Student: The target is the DUF4325 domain-containing protein from Parcubacteria group, and the binder is an antibody Fv with a heavy chain (VH) and a light chain (VL).
Target sequence: MGKTFIFNKERRGFYERMFRGINFLNFMIIELKKFGLTLTSRDDGREALAAFKPSLNNVSEHETIEIHFSGVNTFSPSWGDEFITPLFQIFGERLILVDMNNLSVQATINLLERIHKIKFNVA
Starting design: VH: QVQLQQSDAELVKPGASVKISCKASGYTFTISFLHWVKQKPEQGLEWIGYIYQRYAVAKYNEKFKGKATLTADKSSSTAYMQLNSLTSEDSAVYFCKMADQAYWGQGTTLTVSS VL: DIVMTQSQKFMSTSLGNRVSVTCKASQNIMGFVAWFQQKPGQSPKTLIYSGEHRYSGVPDRFTGSGSGTDFTLTINNVQSEDLAEYFCQQSVFMSRTFGGGTKLEIK

Predicted starting complex, target first:
């Protein structure tokens, strides 16, 4: 099981297959629960973004990206900082956070806003 | 390309309320932010807020909370801004703008006068 | 609030010249600046978003540049229709503040 490179490559392939066929109707929806219900590992957050990045080629300059938190039980600053923060750096105000009722999600997003001195658009 | 048509100029008395409309033509109305901006006669610009019509969620500049209320009607592709408890400080031109479009609405002039 | 400062309130130039309108943010805004043109008696038109990206239909002679806190709108080969006021705006923080504007005159 110590196939760090192989394991990461296989995990990235899994994420990429999960996102095949993502909606292209003038916006993109990312359901974070598809990466798992407990999103706490920094390495997993980094790999999730790397697997997702090719799907960004289908998003025009003016389209929005919605991040859906529905179904996520735990969301840590480490995972969020590797996935959400880089997406904000790319999309700015076009990045929209949706379904943030979970307290772990709220706490993490609030912390990321304070650390990076930014404000996310929340639907 | 989306076009934004705003309601006509308003002349109102202090203490009244007004509701300004912004009608969009085009499919992007529901997948973009629609912003409202205030321009004072002396050329100051202030962001009021936006509405994300897909979920009917509005967010406000803190300075305009309680003053402005943003709503939308998807069936008519029309966004609304209601301004309450009007004073002379509310006299301005108000613009709507889609986040993904270069062109703004034509503006609605509001004059609050005794 | 983030203060957006346009230190040049007025500029005058001739047809065909290059002009640069500057804007300074009171803190790092990560390149999320927009530029607007407002011709006399008209509504604004957005020229540039996210620092350097032109909207469709905006002439190539309009170029956005800068980073961190210092941003520039450059107008190459100035035309008579460029008589307008130019505003910057930051779009990374909720207040979404505007600069005070720079009026361009064509002599």
């Amino acid at each position: 099981m110590g196939k760090t490179f192989i394991f990461n490559k296989e995990r990235r392939g899994f994420y990429e297959r999960m996102f095949r066929g993502i909606n292209f109707l003038n916006f993109m929806i990312i359901e974070l629960k598809k990466f798992g219900l407990t999103l706490t590992s920094r390495d997993d957050g980094r790999e999730a973004l790397a697997a997702f990045k090719p799907s960004l080629n289908n998003v025009s300059e003016h389209e929005t990206i919605e991040i859906h938190f529905s179904g996520v039980n735990t969301f840590s600053p480490s995972w969020g900082d590797e996935f959400i923060t880089p997406l904000f750096q790319i999309f700015g105000e076009r990045l929209i956070l949706v379904d943030m009722n979970n307290l772990s999600v709220q706490a993490t997003i609030n912390l990321l806003e304070r650390i990076h001195k930014i404000k996310f658009n929340v639907a | 390309q989306v076009q934004l048509q705003q309601s006509d100029a308003e002349l109102v008395k202090p203490g009244a309320s007004v509701k300004i409309s912004c009608k969009a033509s085009g499919y992007t109305f529901t997948i973009s932010f629609l912003h409202w901006v205030k321009q004072k006669p002396e050329q100051g610009l202030e962001w009021i807020g936006y509405i994300y019509q897909r979920y009917a969620v509005a967010k406000y500049n803190e300075k305009f909370k309680g003053k402005a209320t943003l709503t939308a009607d998807k069936s008519s592709s029309t966004a609304y801004m209601q301004l309450n408890s009007l004073t002379s400080e509310d006299s301005a031109v108000y613009f709507c703008k889609m986040a993904d479009q270069a062109y703004w609405g034509q503006g609605t002039t509001l004059t609050v006068s005794s | 609030d983030i203060v957006m400062t346009q230190s040049q309130k007025f500029m005058s130039t001739s047809l065909g010249n290059r002009v640069s309108v500057t804007c300074k943010a009171s803190q790092n805004i990560m390149g999320f600046v927009a530029w607007f043109q407002q011709k006399p008696g008209q509504s604004p038109k957005t020229l540039i978003y996210s620092g350097e990206h032109r909207y469709s239909g905006v002439p190539d002679r309009f170029t956005g540049s800068g980073s961190g806190t210092d941003f520039t709108l450059t107008i190459n080969n100035v035309q008579s229709e460029d008589l307008a006021e130019y505003f910057c705006q930051q779009s990374v923080f909720m207040s979404r503040t505007f600069g005070g504007g720079t009026k361009l005159e064509i002599k």
Every structure and outcome here is computed, not measured, so experiments might show different effects on binding. Counting residues sequentially along each chain, the first step makes two substitutions: VH Tyr52→Val in CDR-H2 and VL Met94→His in CDR-L3. How does the pair fare?

Tutor: It outperforms the starting design in silico and becomes the best design so far. VH Tyr52 hydrogen-bonds to target Glu66 and touches Ile96 and Ala123; Val52 keeps only Ala123. On the other side, VL Met94 just grazes target Lys119, while His94 rests against it. VH His35 also gains a hydrogen bond to target Glu93, though VL Phe93 loses its contacts with Lys117 and Ile118. The lost contacts at position 52 don't explain a gain, and the step can't say which substitution brings it.

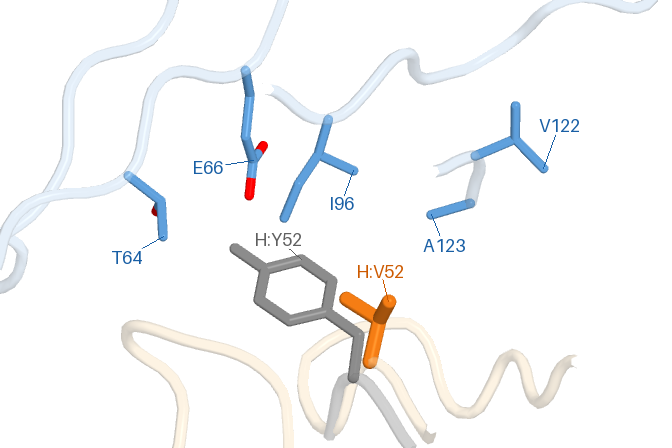
Close-up of VH Tyr52→Val, with the old side chain gray, the new one orange and target residues blue, among them Glu66, Ile96 and Ala123. Each close-up shows one of several predicted models, with close polar atoms joined by dashes; a bond that most other predictions lack is treated as absent in the text.

Student: Next, VH Tyr55→Asn in CDR-H2 is combined with VH Asp100→Gly in CDR-H3. What happens?

Tutor: The pair is predicted to destabilize the complex severely, so neither substitution is carried forward. In the best design so far, Tyr55 hydrogen-bonds to target Glu66 and His68 and lies against Glu66, Val98 and Ala123. Asp100 touches target His62 and hydrogen-bonds to it through its own backbone. The variant's placement is too uncertain for its new contacts to be read. One likely factor is that Asn is smaller than Tyr and has no aromatic ring to cover this patch, but the glycine may matter too.

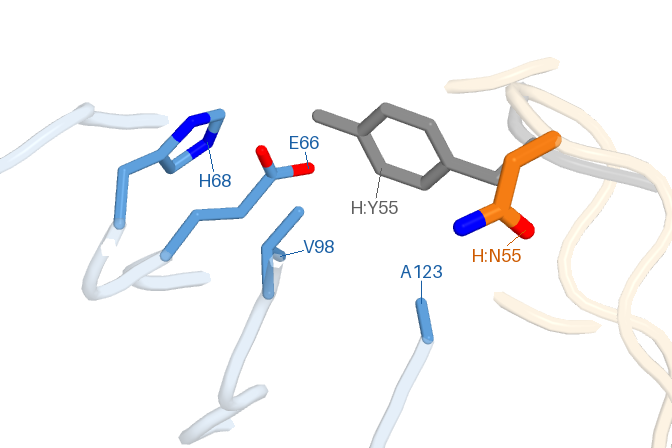
Close-up of VH Tyr55→Asn, the variant laid onto the earlier design's pose, with target Glu66, His68, Val98 and Ala123.

Student: Now a single substitution, VL Phe32→Gln in CDR-L1. Does swapping an aromatic ring for a polar side chain help or hurt?

Tutor: It comes out ahead in the prediction, and Gln32 joins the best design so far. Phe32 sits against target Phe88, Gln89 and Gly92. Gln32 still touches Phe88, and its side chain now hydrogen-bonds to the backbone of Gln89. Nearby, VL Met30 and Val92 gain contact with Phe88, and VL Tyr49 with Glu61. Because nothing else changes, the predicted gain belongs to this substitution. The probable reason is that glutamine's polar side chain can form a hydrogen bond that phenylalanine's cannot.

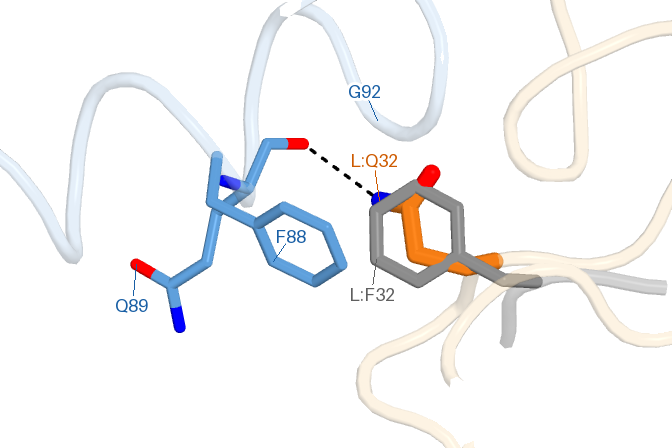
Close-up of VL Phe32→Gln, with target Phe88, Gln89 and Gly92.

Student: The following step joins VH Val57→Arg in CDR-H2 to VL Met30→Gln in CDR-L1. Where does that land?

Tutor: It underperforms the best design so far in silico, and both substitutions are dropped. Arg57 touches target Ala123 just as Val57 does. Met30 rests on target Phe88, Gln89 and Ile118; Gln30 trades those contacts for hydrogen bonds to Gln89 and to the backbone of His116. VL Tyr49 also loses its contact with Glu61. Perhaps the new hydrogen bonds don't repay the lost hydrophobic contact, but the arginine could share the blame.

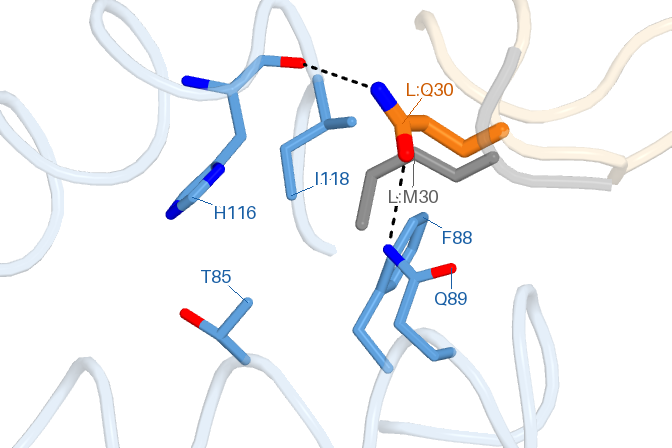
Close-up of VL Met30→Gln, with target Phe88, Gln89, His116 and Ile118.

Student: What about two CDR-H2 substitutions together, VH Val52→Phe and VH Val57→Lys?

Tutor: Together they are computed to be highly unfavorable, so Val stays at both positions. Phe52 leaves target Ala123 and lies against Ile96 instead, while Lys57 keeps Val57's contact with Ala123. Elsewhere, VH His35 loses its hydrogen bond to Glu93, VH Lys59 its contact with Val122 and VL Tyr55 its contact with Glu61; VL Met30 gains His116. The scattered losses fit the poor result, but they don't show which substitution causes it.

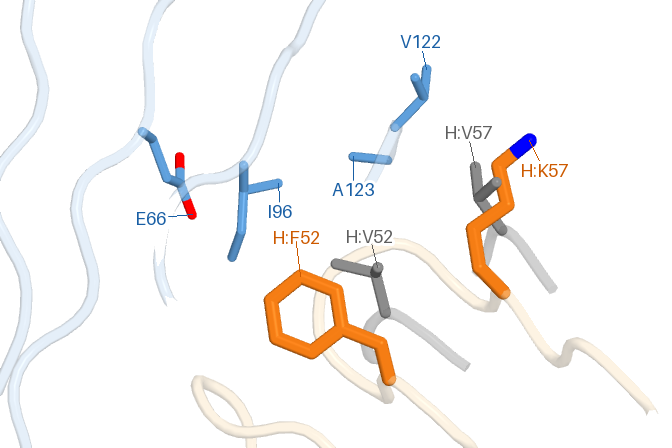
Close-up of VH Val52→Phe and VH Val57→Lys, with target Glu66, Ile96, Val122 and Ala123.

Student: Then VH Tyr55→Lys in CDR-H2 is paired with VL Phe93→Trp in CDR-L3. How does this compare?

Tutor: It falls far behind the best design so far in the prediction, and neither change is kept. Tyr55's hydrogen bond to target Glu66 disappears, as do its contacts with Glu66 and Val98. Lys55 forms a salt bridge with target Asp99 instead and still touches Ala123. Trp93 keeps Phe93's contacts with Ile118 and Lys119 and adds Lys117. A plausible reading is that the new charge pair doesn't make up for losing the tyrosine, though Trp93 can't be cleared.

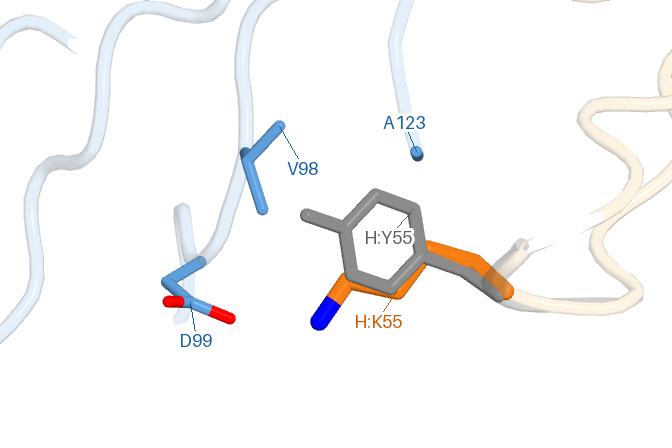
Close-up of VH Tyr55→Lys, the old binder laid onto the new pose, with target Val98, Asp99 and Ala123.

Student: Consider VH Phe33→Lys in CDR-H1 with VH Val57→Tyr in CDR-H2. What does the model make of them?

Tutor: They are predicted to destabilize the complex strongly, and the best design so far is unchanged. Phe33 lies against target Thr64, Glu93, Ile96 and Asn121, and Val57 against Ala123. The variant has no reliable placement, so its replacement contacts remain unknown. Lysine's charge probably sits poorly beside the hydrophobic Ile96, but Tyr57 is changed at the same time.

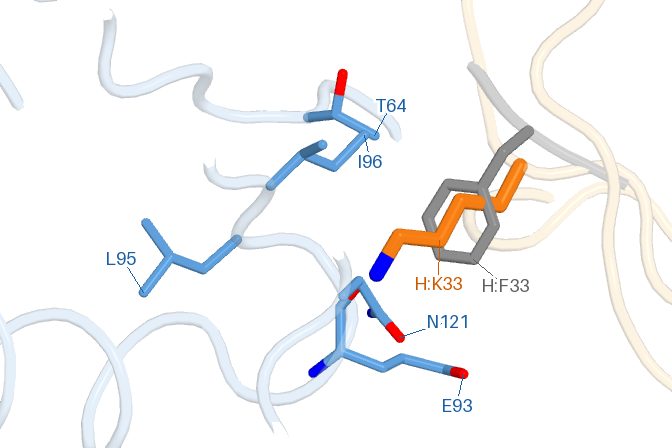
Close-up of VH Phe33→Lys, the variant laid onto the earlier design's pose, with target Thr64, Glu93, Ile96 and Asn121.

Student: The next step takes VH Asp100→Ser in CDR-H3 and VL Arg96→Ala in CDR-L3. Which way does it go?

Tutor: It comes out behind in the prediction, and both original residues remain. Arg96 makes a salt bridge with target Glu93 and a hydrogen bond to Asn121; Ala96 holds no lasting contact with the target. Ser100 moves from target His62 to Arg94. VH Ile31 gains a backbone hydrogen bond with Thr64, but VH Lys59 loses Val122 and VL Tyr49 loses Glu61. Alanine's small, nonpolar side chain can't replace arginine's polar contacts, which may explain part of the drop.

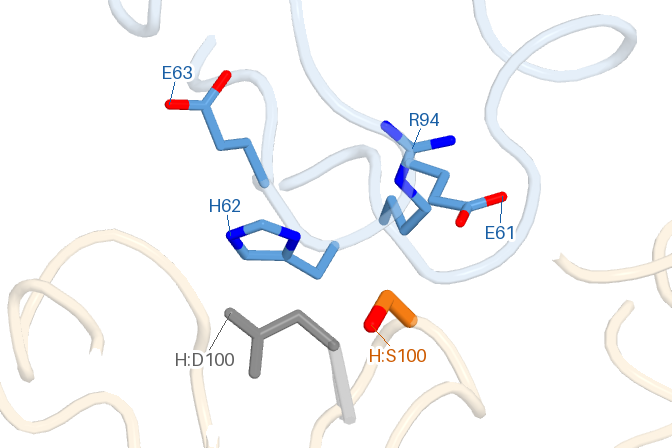
Close-up of VH Asp100→Ser, with target Glu61, His62, Glu63 and Arg94.

Student: And VH Gln101→Val in CDR-H3 together with VL Ser56→Lys in CDR-L2?

Tutor: This pair is computed to be unfavorable and isn't adopted. Gln101 only brushes target His62, and Val101 only brushes Glu93. Ser56 hydrogen-bonds to target Glu61 through its backbone, whereas Lys56 forms a salt bridge with that residue. VL Tyr49 loses its contact with Glu61. Opposite charges make Lys56 look well suited to this spot, so the contacts don't really explain the result.

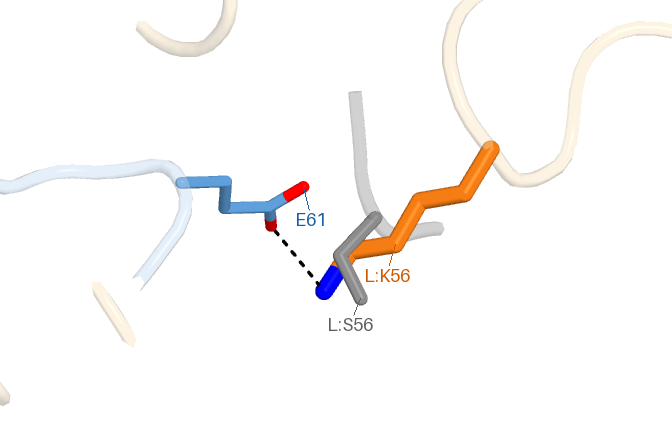
Close-up of VL Ser56→Lys, with target Glu61.

Student: Two CDR-L3 positions change next: VL Phe93→Gln and VL Arg96→Tyr. What is the verdict?

Tutor: The double substitution outperforms the best design so far in silico and replaces it. Gln93 still touches target Ile118, gives up Lys119, and hydrogen-bonds through its side chain to the backbone of Lys117. Tyr96 gives up Arg96's salt bridge with Glu93 but still touches that residue and keeps the hydrogen bond to Asn121. VL His94 also gains a hydrogen bond to Asn121, while VH Phe33 loses its contact there. The added polar contacts probably help, but the credit can't be divided between the two.

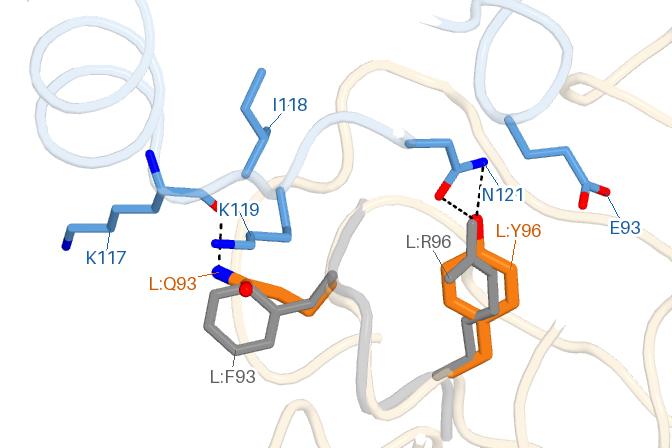
Close-up of VL Phe93→Gln and VL Arg96→Tyr, with target Glu93, Lys117, Ile118, Lys119 and Asn121.

Student: From that design, VH Ala99→Thr in CDR-H3 is tried with VL Met30→Gln in CDR-L1. Does it move ahead?

Tutor: No, it underperforms by a wide margin in silico, and Ala99 and Met30 stay. Thr99 rests on target Glu93 and Arg94, which Ala99 merely grazes. Gln30 again exchanges contacts with Phe88, Gln89 and Ile118 for hydrogen bonds to Gln89 and the backbone of His116. The whole binding pose shifts, and VL Gln27 loses its hydrogen bond to the backbone of Lys117. Lost hydrophobic contact at position 30 may again contribute, but Thr99 could equally be involved.

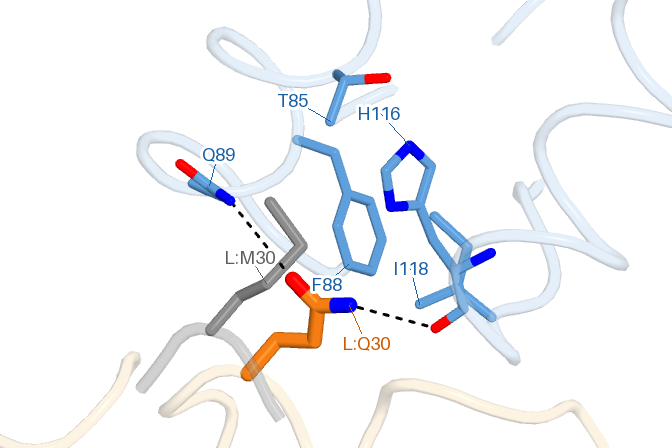
Close-up of VL Met30→Gln, with target Phe88, Gln89, His116 and Ile118.

Student: What if VH Phe33→Leu in CDR-H1 accompanies VH Val52→Phe in CDR-H2?

Tutor: The combination is predicted to stabilize the complex, giving a new best design so far. Phe33 touches target Glu93 and Ile96; Leu33 keeps Ile96. Phe52 moves from Ala123 to Ile96, as it does in the earlier step with Lys57. VH Tyr50 exchanges a hydrogen bond to the backbone of Val122 for one to Asn121, and VL Met30 gains His116. Two hydrophobic side chains now meet hydrophobic Ile96, which is a reasonable explanation for the gain, though only for the pair.

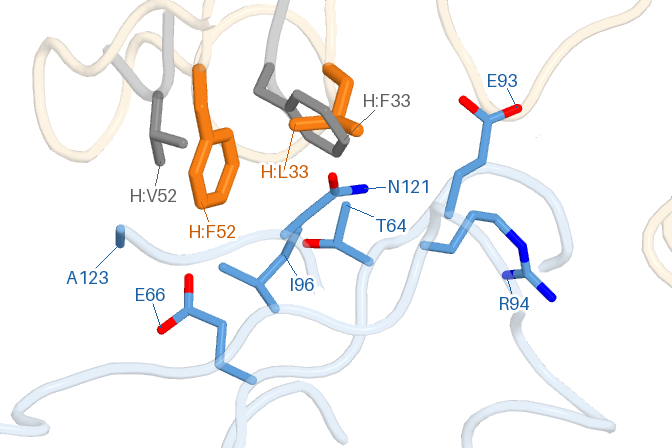
Close-up of VH Phe33→Leu and VH Val52→Phe, with target Glu93, Ile96, Asn121 and Ala123.

Student: Now three CDR-H1 substitutions arrive at once: VH Thr28→Ser, VH Ile31→Tyr and VH Ser32→His. How do they do?

Tutor: As a trio they come out ahead in the prediction, and all three are carried forward. Position 28 makes no lasting target contact before or after. Tyr31 keeps Ile31's backbone hydrogen bond to target Thr64 and adds contact with Phe27. Ser32 hardly reaches Thr64, whereas His32 lies against Glu63 and Thr64 and hydrogen-bonds to Thr64. VH Tyr27 also gains Asn26. Larger side chains at 31 and 32 likely cover more of the target, but the step doesn't separate their effects.

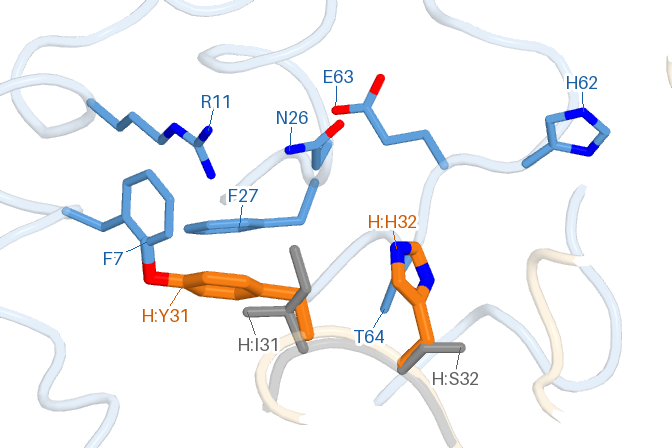
Close-up of VH Ile31→Tyr and VH Ser32→His, the old binder laid onto the new pose, with target Phe27, Glu63 and Thr64.

Student: Next come VH Tyr27→His in CDR-H1 and VL Ser91→Tyr in CDR-L3. What is the effect?

Tutor: The step is computed to be unfavorable, so Tyr27 and Ser91 are retained. Tyr27 rests on target Asn26, but His27 finds no stable partner. Tyr91 settles against target Glu93, where Ser91 has only glancing contact, while VL Tyr96 loses its own contact with Glu93. VH His32 also loses its hydrogen bond to Thr64. Tyr91 may simply displace Tyr96 at Glu93, and the lost CDR-H1 contacts fit the decline as well.

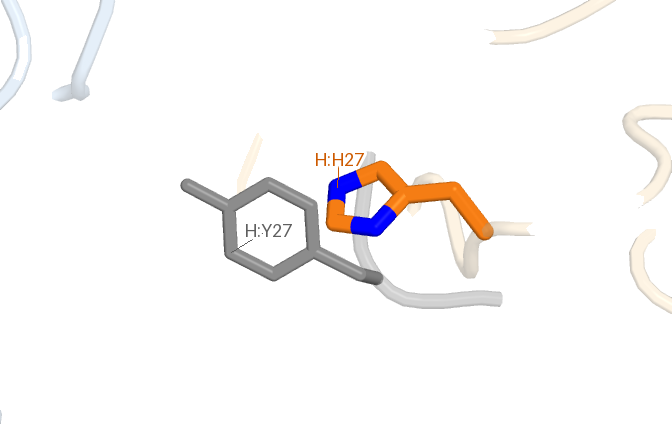
Close-up of VH Tyr27→His, the old binder laid onto the new pose, with no target residue close enough to be drawn.

Student: Suppose two tyrosines become phenylalanines: VH Tyr55→Phe in CDR-H2 and VL Tyr96→Phe in CDR-L3. Does the missing hydroxyl matter?

Tutor: The pair is predicted to destabilize the complex markedly, and both tyrosines stay. Phe55 keeps contact with target Glu66, Val98 and Ala123 but loses the hydrogen bonds to Glu66 and His68. Phe96 loses the hydrogen bond to Asn121 and only skims that residue and Glu93. VH Leu33 also loses Glu93. Since phenylalanine keeps the ring but not the hydroxyl, the lost hydrogen bonds are the likeliest cause, with no way to weigh one site against the other.

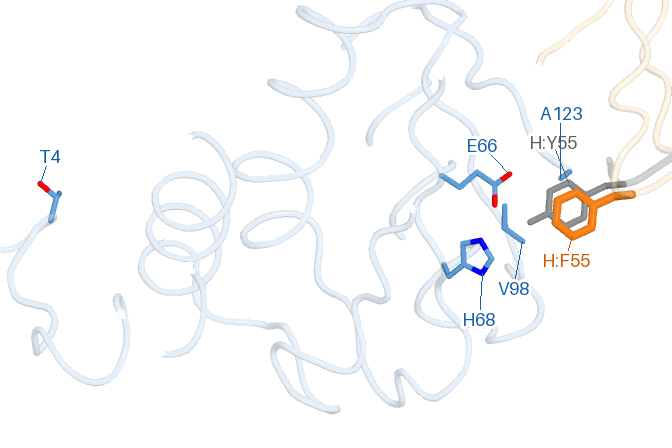
Close-up of VH Tyr55→Phe, with target Glu66, His68, Val98 and Ala123.

Student: Then acidic residues enter on VH: Tyr31→Glu in CDR-H1 and Tyr55→Glu in CDR-H2. How does the design respond?

Tutor: It drops far behind the best design so far in silico, and neither glutamate is kept. Tyr31 touches target Phe27 and hydrogen-bonds to Thr64 through its backbone; Tyr55 makes its usual contacts with Glu66, His68, Val98 and Ala123. The model can't place the variant dependably, so the new contacts are unknown. Negative charge at position 55, close to target Glu66, would be expected to repel, but Glu31 may add to the loss.

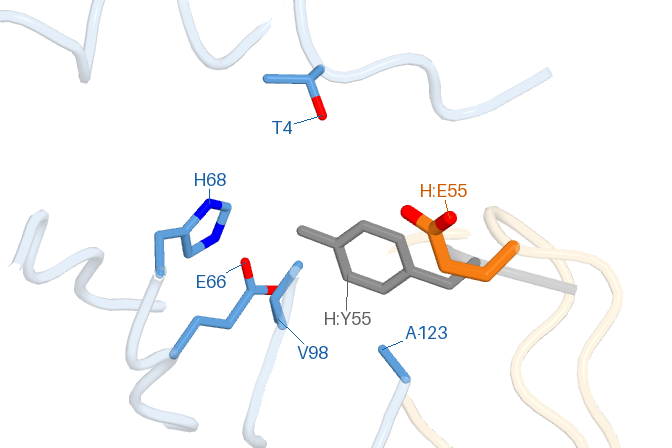
Close-up of VH Tyr55→Glu, the variant laid onto the earlier design's pose, with target Glu66, His68, Val98 and Ala123.

Student: Which design is the overall best, then?

Tutor: It is the one from the step that brings in Ser28, Tyr31 and His32, and it far outperforms the starting design in silico. Its interface is modelled with confidence.
Final design: VH: QVQLQQSDAELVKPGASVKISCKASGYSFTYHLLHWVKQKPEQGLEWIGYIFQRYAVAKYNEKFKGKATLTADKSSSTAYMQLNSLTSEDSAVYFCKMADQAYWGQGTTLTVSS VL: DIVMTQSQKFMSTSLGNRVSVTCKASQNIMGQVAWFQQKPGQSPKTLIYSGEHRYSGVPDRFTGSGSGTDFTLTINNVQSEDLAEYFCQQSVQHSYTFGGGTKLEIK

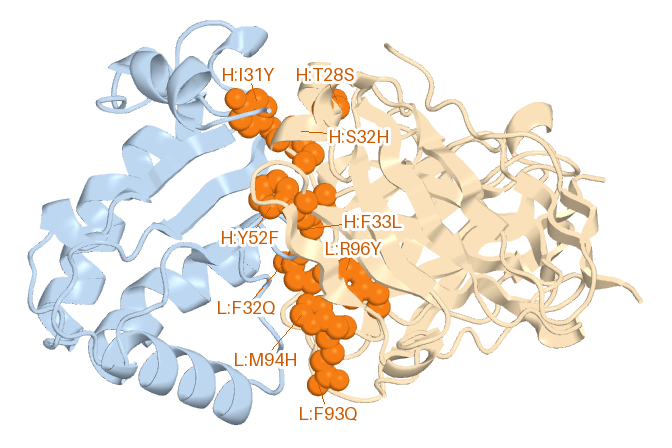
The whole final complex, target pale blue and binder pale orange, with side chains that differ from the start shown as orange spheres.

Student: What does this target want from a binder?

Tutor: The predictions favor tyrosine at VH 55, touching Glu66, Val98 and Ala123 and hydrogen-bonding to Glu66 and His68. Asn, Lys, Phe and Glu there all sit in steps that fall far behind, though always with a second substitution. VH Arg54, never varied, forms a salt bridge with Glu66.

Around Ile96, they favor hydrophobic side chains: Leu at VH 33 and Phe at VH 52. Phe52 fails alongside Lys57 yet succeeds alongside Leu33, so its setting matters. Lys33 appears only in a losing pair. Val57 is the safer choice, since Arg, Lys and Tyr there all belong to losing steps, none of which isolates that position. In CDR-H1, Tyr31 and His32 add cover over Phe27, Glu63 and Thr64, and Tyr27 reaches Asn26.

On VL, Gln32 has the clearest support because it is tested alone. Met30 suits the patch of Phe88, Gln89, His116 and Ile118, and Gln30 features in two losing pairs. CDR-L3 does well with Gln93 on the backbone of Lys117, His94 near Lys119 and Asn121, and Tyr96 hydrogen-bonded to Asn121; Ala96 and Phe96 both lose that bond in losing steps.

So the predictions favor hydrophobic side chains against Ile96, and side chains that can hydrogen-bond near Glu66, Gln89 and Asn121. They advise against acidic residues facing Glu66, and against giving up a hydrogen-bonding tyrosine just to keep its ring.